Student: The target is Grx1p from Candida: MSSILAWGFNLWYQPPPPTAQTEKEIEHTINSHKIVIYSKTYCPFCDQTKHLLNEQYPQESYEVINLNILDDGLTIQNQLYANTGQYMVPIIFINGQHVGGNSEVQQLHTNGKLQELLNPQKY
The starting minibinder is: SKERIREEIEIILRKIKFLYRFVKDNPDVAAQFEYLMKKKEEISDDEEELMEYLKQIVEFYEDLKALLQLMAEQQ

Structure prediction before any mutation:
């Protein structure tokens, strides 16, 4: 599903600088969904993350943002790098917090800690 | 054709190997590089699998270029 921008280009309107708009987009996205996967459509490690969630956490929904099909995808990826230190997709957020990539999520699952993150506990 | 796809794969892999030398200490980059080199040895002679692999290495190559440019700009 492509994301359709609601705002149009007007001759008298200048969009905010890409970095400022991009920070707001990222903040909104990661706080609007329990699980956010910044991804690309031809990304094997992204597929491995999705497969884990589909097979082991079928009750959990996740939001996929395919950076390679977005006009501002490169700008978003650069800002994610500035925010987190991670450049390579998948870049995964749970409850608004950066978890890492496929390796980190697979390890959290193996250790039983991914279940705890997805179901916030008394800890 | 499959032959043309195979030629493009080799071209892109040579470009990847050249850029990889500058970013090989990034563990995420290294993991993806190793995965793609192993996958090349396992890929069948099926045109759909070859095209999927080509798309994967093109995406990786674009990531390497963008990462290197970003690293240079941050210095």
């Amino acid at each position: 599903m492509s994301s359709i921008l609601a705002w149009g280009f007007n001759l008298w309107y200048q969009p905010p600088p890409p970095t400022a708009q991009t920070e707001k987009e990222i903040e909104h996205t990661i706080n609007s969904h329990k699980i956010v996967i910044y991804s690309k459509t031809y990304c094997p490690f992204c597929d491995q993350t999705k497969h884990l969630l589909n097979e082991q956490y079928p009750q959990e929904s996740y939001e996929v943002i395919n950076l390679n099909i977005l006009d501002d995808g490169l700008t978003i990826q650069n800002q994610l790098y500035a925010n987190t230190g991670q450049y390579m997709v998948p870049i995964i957020f749970i409850n608004g917090q950066h978890v890492g990539g496929n390796s980190e999520v697979q390890q959290l699952h193996t250790n039983g800690k991914l279940q705890e993150l997805l179901n916030p506990q008394k800890y | 054709s499959k032959e043309r796809i195979r030629e493009e794969i080799e071209i892109i892999l040579r470009k990847i190997k050249f850029l990889y030398r500058f970013v090989k200490d990034n563990p995420d980059v290294a993991a993806q590089f190793e995965y793609l080199m192993k996958k090349k040895e396992e890929i069948s002679d099926d045109e759909e699998e070859l095209m999927e692999y080509l798309k994967q290495i093109v995406e990786f190559y674009e990531d390497l270029k963008a990462l290197l440019q970003l690293m240079a700009e941050q210095q």

Tutor: All structures and binding effects here are model predictions, not experimental findings.

Student: Does predicted binding rise after A31E in the binder?

Tutor: Yes, it rises. In helix 2, glutamate keeps alanine's contact with the target's F45 and adds a hydrogen bond to its S103. The binder's E59 and D63 also gain contacts around the target's K40. A polar side chain may suit this spot better than a methyl group. This design becomes the reference.

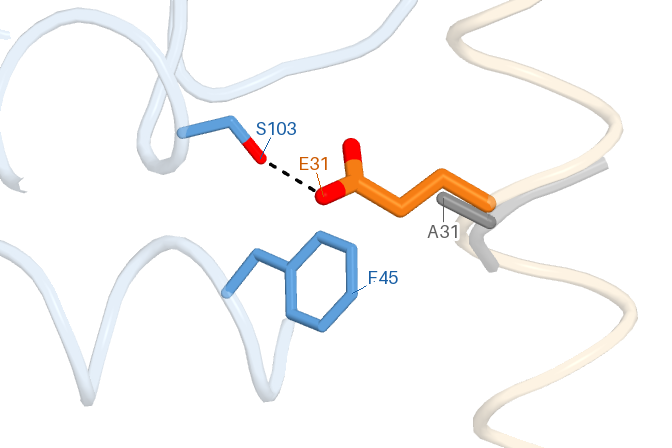
A31E beside the target's F45 and S103, with the old side chain gray, the new one orange and target residues blue. Here and below, any dashes link polar atoms that lie close in one sampled model; the text goes by what most predictions agree on, which may be fewer bonds.

Student: Is the V29L, Y35L, E52K variant predicted to bind less well than the reference?

Tutor: Yes, less well. In helix 2, L29 still meets the target's M88, and L35 its P44 and F45, while K52 loses a faint touch on its Y42. The binder's Q32 and A66 also lose contacts. Leucine may cover those rings less well than tyrosine, but this round cannot assign blame.

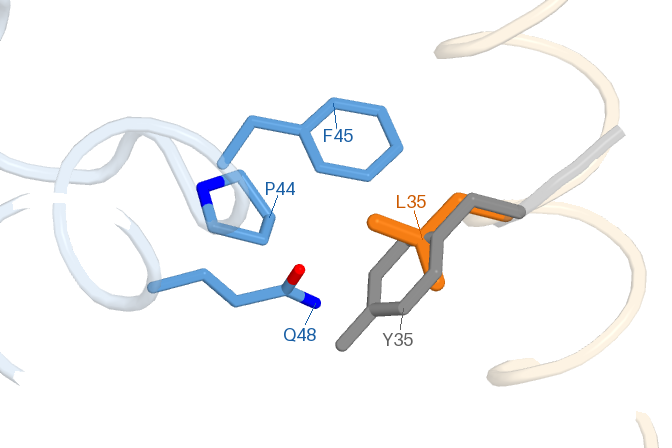
Y35L with the target's P44, F45 and Q48.

Student: Characterise the effect of K55M, E59Q and L70M, all in helix 3.

Tutor: Neutral: predicted binding is about the same, so the reference stays. M55 still lies against the target's Y42. Q59 keeps a hydrogen bond to that residue's backbone but loses those to T41 and N68, and M70 gives up the target's Y87. Together, these losses seem tolerable.

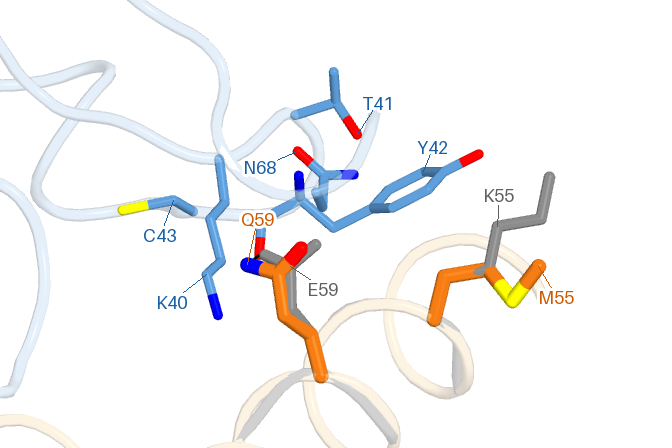
E59Q and K55M near the target's K40, T41, Y42, C43 and N68.

Student: K55I: keep or toss?

Tutor: Toss; modelled binding worsens. Isoleucine still touches the target's Y42, but the binder's E59 loses its hold on Y42 and T41. Lysine and methionine are flexible, so branching near the backbone may be what fits poorly.

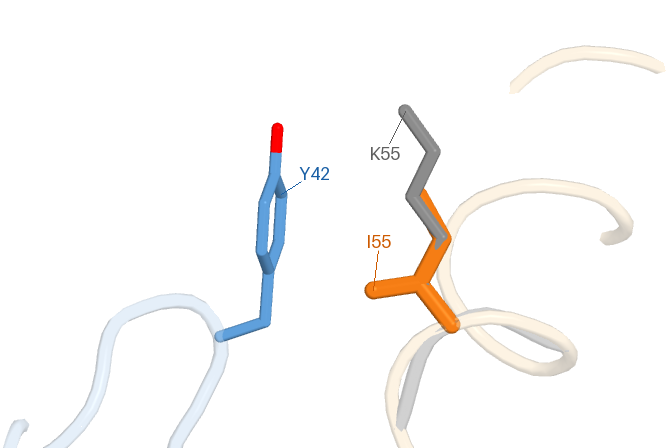
K55I beside the target's Y42.

Student: Is the effect of E31D, Q32L and E59M on predicted affinity positive, negative or null?

Tutor: About null, and the reference stands. The shorter D31 loses the bond to the target's S103. L32 and M59 cannot hydrogen-bond through their side chains, but in a shifted pose they pick up the target's P44 and C43, respectively. New packing may offset the lost bonds.

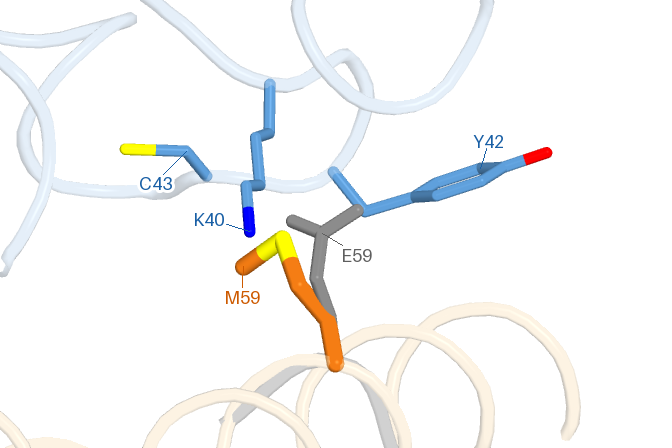
E59M with the target's K40, Y42 and C43.

Student: Determine whether predicted binding rises after D63N.

Tutor: No, it stays flat, so we retain D63. This helix 3 aspartate forms a salt bridge with the target's K40 and a hydrogen bond with Q77. Asparagine hydrogen-bonds to both and still touches M88, suggesting the charge is dispensable.

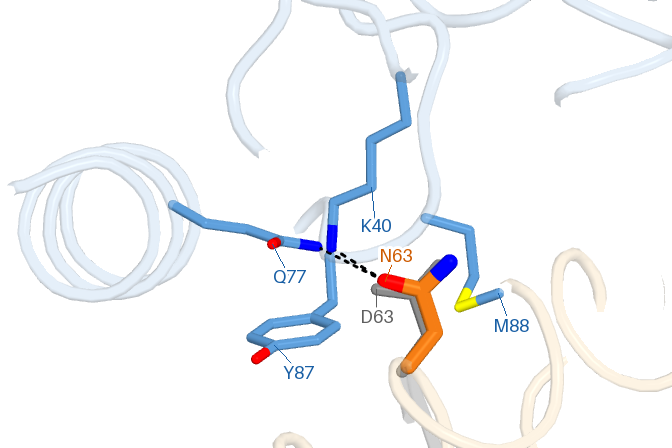
D63N among the target's K40, Q77, Y87 and M88.

Student: Does the P27K, A66G, E73A variant bind less well in the model?

Tutor: No, it is predicted to bind better and becomes the reference. The new residues only graze the target: K27 at E104, G66 at Y87 and A73 at Q14. Elsewhere, the binder's F22, Q69 and L70 gain contacts with the target's I4, Y13 and P15, respectively. That broader interface may explain the gain, though no single replacement can take credit.

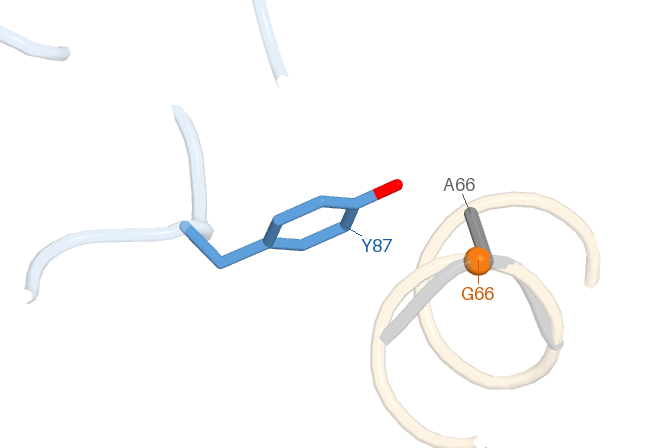
A66G beside the target's Y87.

Student: How would you characterise F60M, K65Y and G66Y?

Tutor: Neutral: computed binding hardly moves, and the reference holds. Along helix 3, position 60 loses the target's M88 and position 65 loses its F9, while the large Y66 ring reaches its Y13 and L74. The gains and losses may cancel.

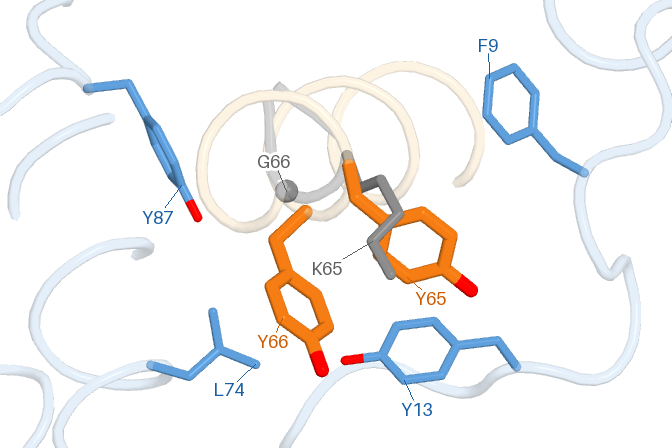
G66Y and K65Y near the target's F9, Y13, L74 and Y87.

Student: V29L alone: keep or toss?

Tutor: Toss; predicted binding worsens. Leucine meets the target's M88, as valine does. The binder's F22 loses the target's I4, and E59 trades a hydrogen bond to C43 for one to N68. The extra bulk may nudge the binder aside, which could also contribute to the earlier decline with V29L.

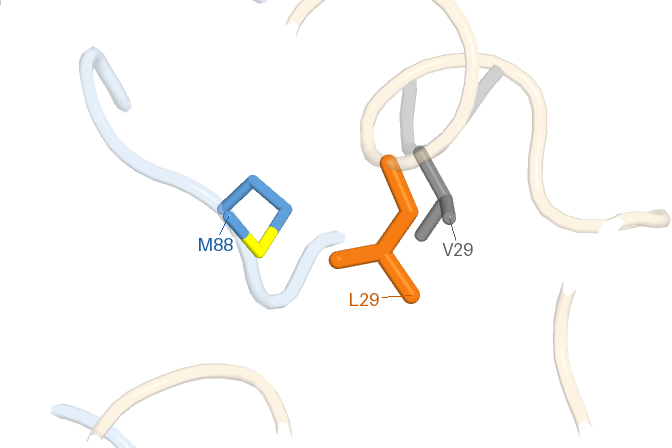
V29L against the target's M88.

Student: Are F60Y, L68Q and Q69Y together positive, negative or null?

Tutor: Null for predicted affinity, so none is kept. Y60 preserves the contact with the target's M88. Q68 and Y69 make no lasting contact, giving up the target's L5 and Y13, and contacts with its I4 and P15 also go. Apparently this edge of the interface is forgiving.

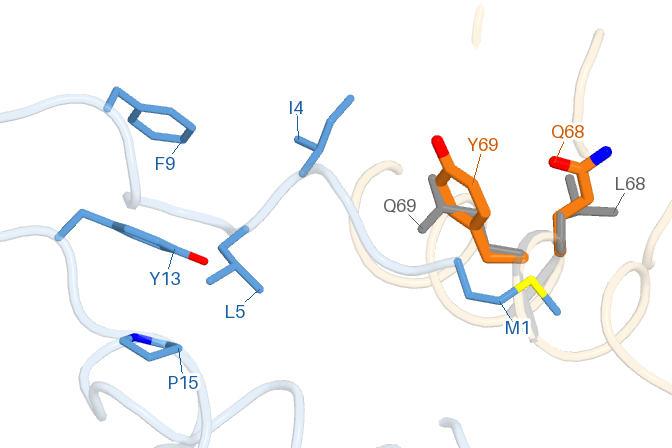
Q69Y and L68Q near the target's M1, I4, L5, F9, Y13 and P15.

Student: Does modelled binding rise after F18E, E59K and L70F?

Tutor: No, it falls sharply. In helix 1, E18 abandons the target's hydrophobic I4. K59 loses the hydrogen bonds to the backbone of the target's T41, Y42 and C43, and puts positive charge beside its K40. F70 loses the target's Y87. Charge repulsion is plausible, since uncharged residues at 59 are tolerated, but any of these replacements could contribute.

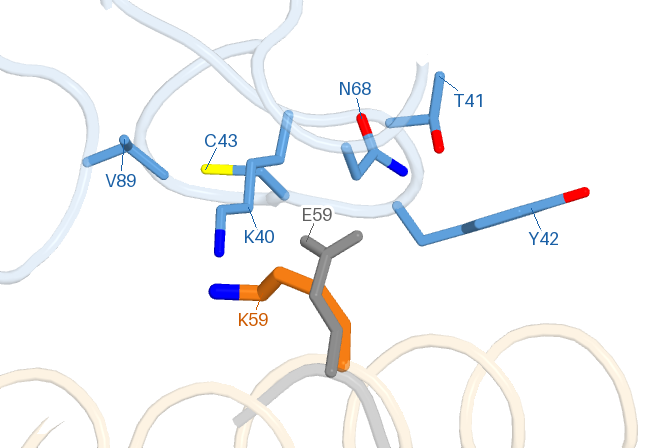
E59K with the target's K40, T41, Y42, C43, N68 and V89.

Student: Is the E31N variant predicted to bind less well than the reference?

Tutor: No, about as well, and E31 stays. Asparagine keeps the contact with the target's F45 without bonding to S103. Neither that bond nor the negative charge therefore seems essential to glutamate's advantage over alanine.

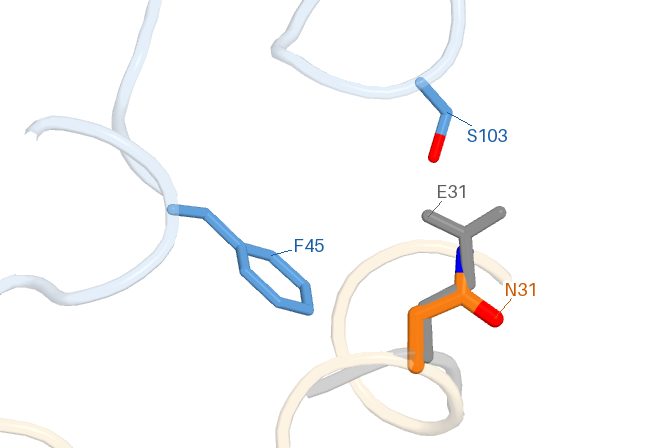
E31N beside the target's F45 and S103.

Student: Characterise the effect of L67F.

Tutor: Neutral in the prediction, so we retain leucine. Both side chains rest against the target's Y81 and Y87. F67 adds a hydrogen bond from its backbone to Y87, while the binder's F22 loses the target's I4. This aromatic patch seems to accept either hydrophobic shape.

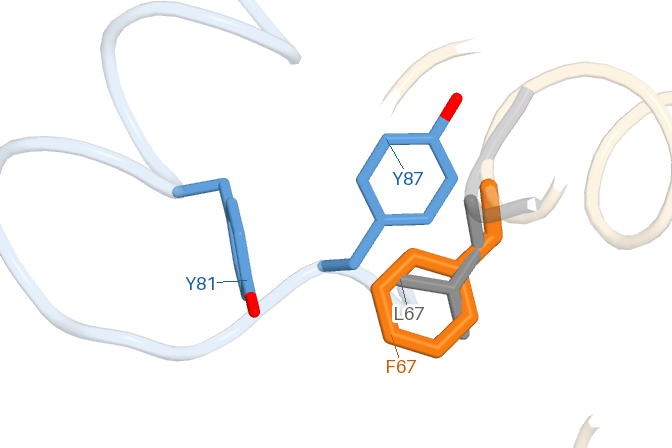
L67F against the target's Y81 and Y87.

Student: Q32F, M71R and Q74E: keep or toss?

Tutor: Either; predicted binding is essentially unaffected, and the reference stays. F32 loses the hydrogen bond to the target's V89 backbone but sits among its C43, F45 and M88, which may compensate. In helix 3, R71 loses a slight contact with the target's Y81, and E74 skims it as glutamine does.

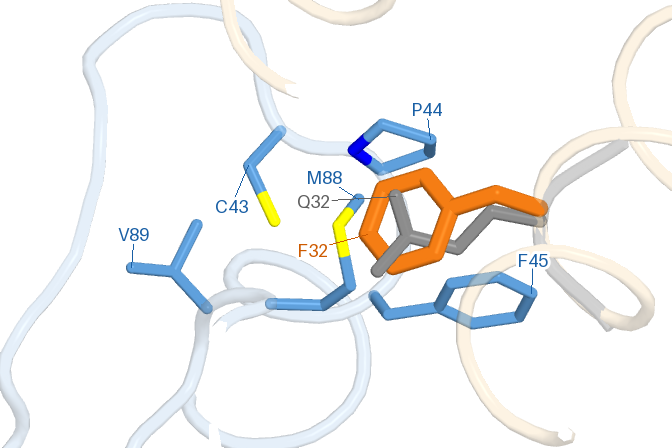
Q32F among the target's C43, P44, F45, M88 and V89.

Student: Is the effect of Q32V, D63Y and M71Y positive, negative or null?

Tutor: Strongly negative in the prediction, with no reliable pose from which to read new contacts. Valine cannot supply glutamine's bond to the target's V89, and tyrosine may be too bulky for aspartate's place by its K40 and Q77. Position 71 scarcely meets the target in the reference. The cause remains uncertain.

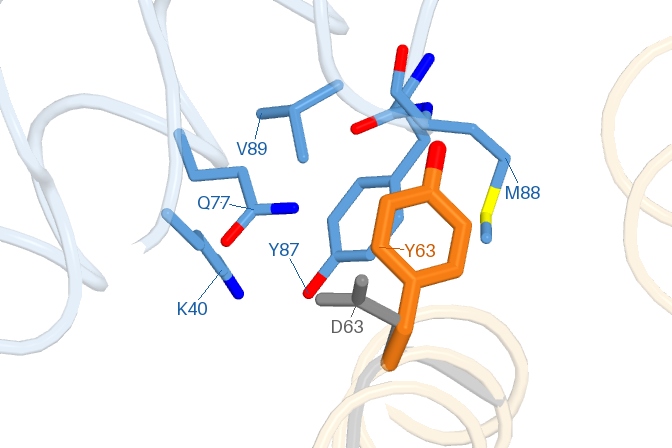
D63Y, laid onto the reference pose, with the target's K40, Q77, Y87, M88 and V89.

Student: Determine whether predicted binding rises after E59N.

Tutor: No, it stays flat. The shorter asparagine still hydrogen-bonds to the backbone of the target's T41 and Y42, though it loses the C43 bond and the packing against K40 and Y42. A neutral polar group appears sufficient, and the reference is unchanged.

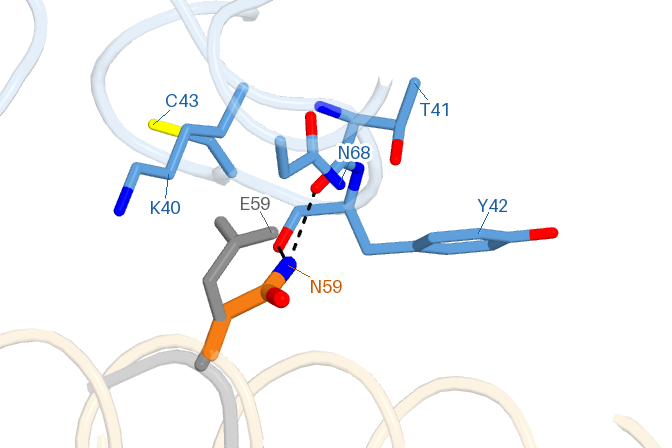
E59N near the target's K40, T41, Y42, C43 and N68.

Student: Which design is best overall?

Tutor: The one carrying P27K, A31E, A66G and E73A, which is predicted to bind better than the start, with a confidently modelled interface: SKERIREEIEIILRKIKFLYRFVKDNKDVAEQFEYLMKKKEEISDDEEELMEYLKQIVEFYEDLKGLLQLMAAQQ

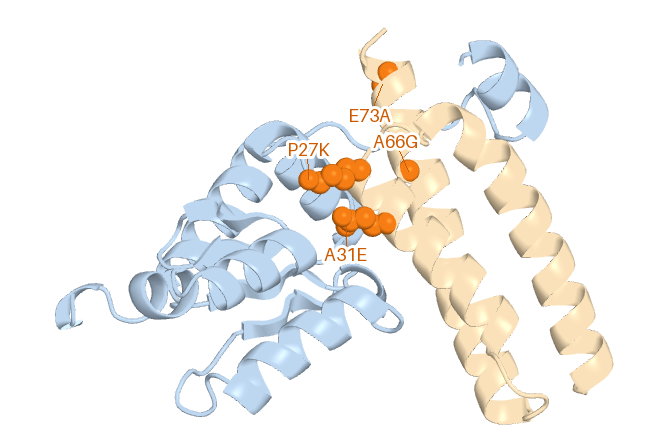
The final complex, target pale blue and binder pale orange, with side chains that differ from the start as orange spheres.

Student: What does this target want from a binder?

Tutor: The predictions favour helices 2 and 3 carrying the interface. In helix 2, that means a compact valine at 29 against the target's M88, glutamate or asparagine at 31 beside F45, and Q32 and Y35 around F45, though larger hydrophobic residues at 32 seem tolerated.

In helix 3, they favour a flexible side chain at 55 against the target's Y42, an acidic or neutral residue at 59 by its T41 to C43 backbone, aspartate or asparagine at 63 for K40 and Q77, and hydrophobic residues at 67 and 70 against Y81 and Y87. Contacts near the target's N-terminus may help, but are individually less secure as lessons.

Avoid leucine at 29 and isoleucine at 55, each of which lowers predicted binding alone. Treat lysine at 59 and tyrosine at 63 as suspects, since each appears only alongside other replacements in a large predicted loss.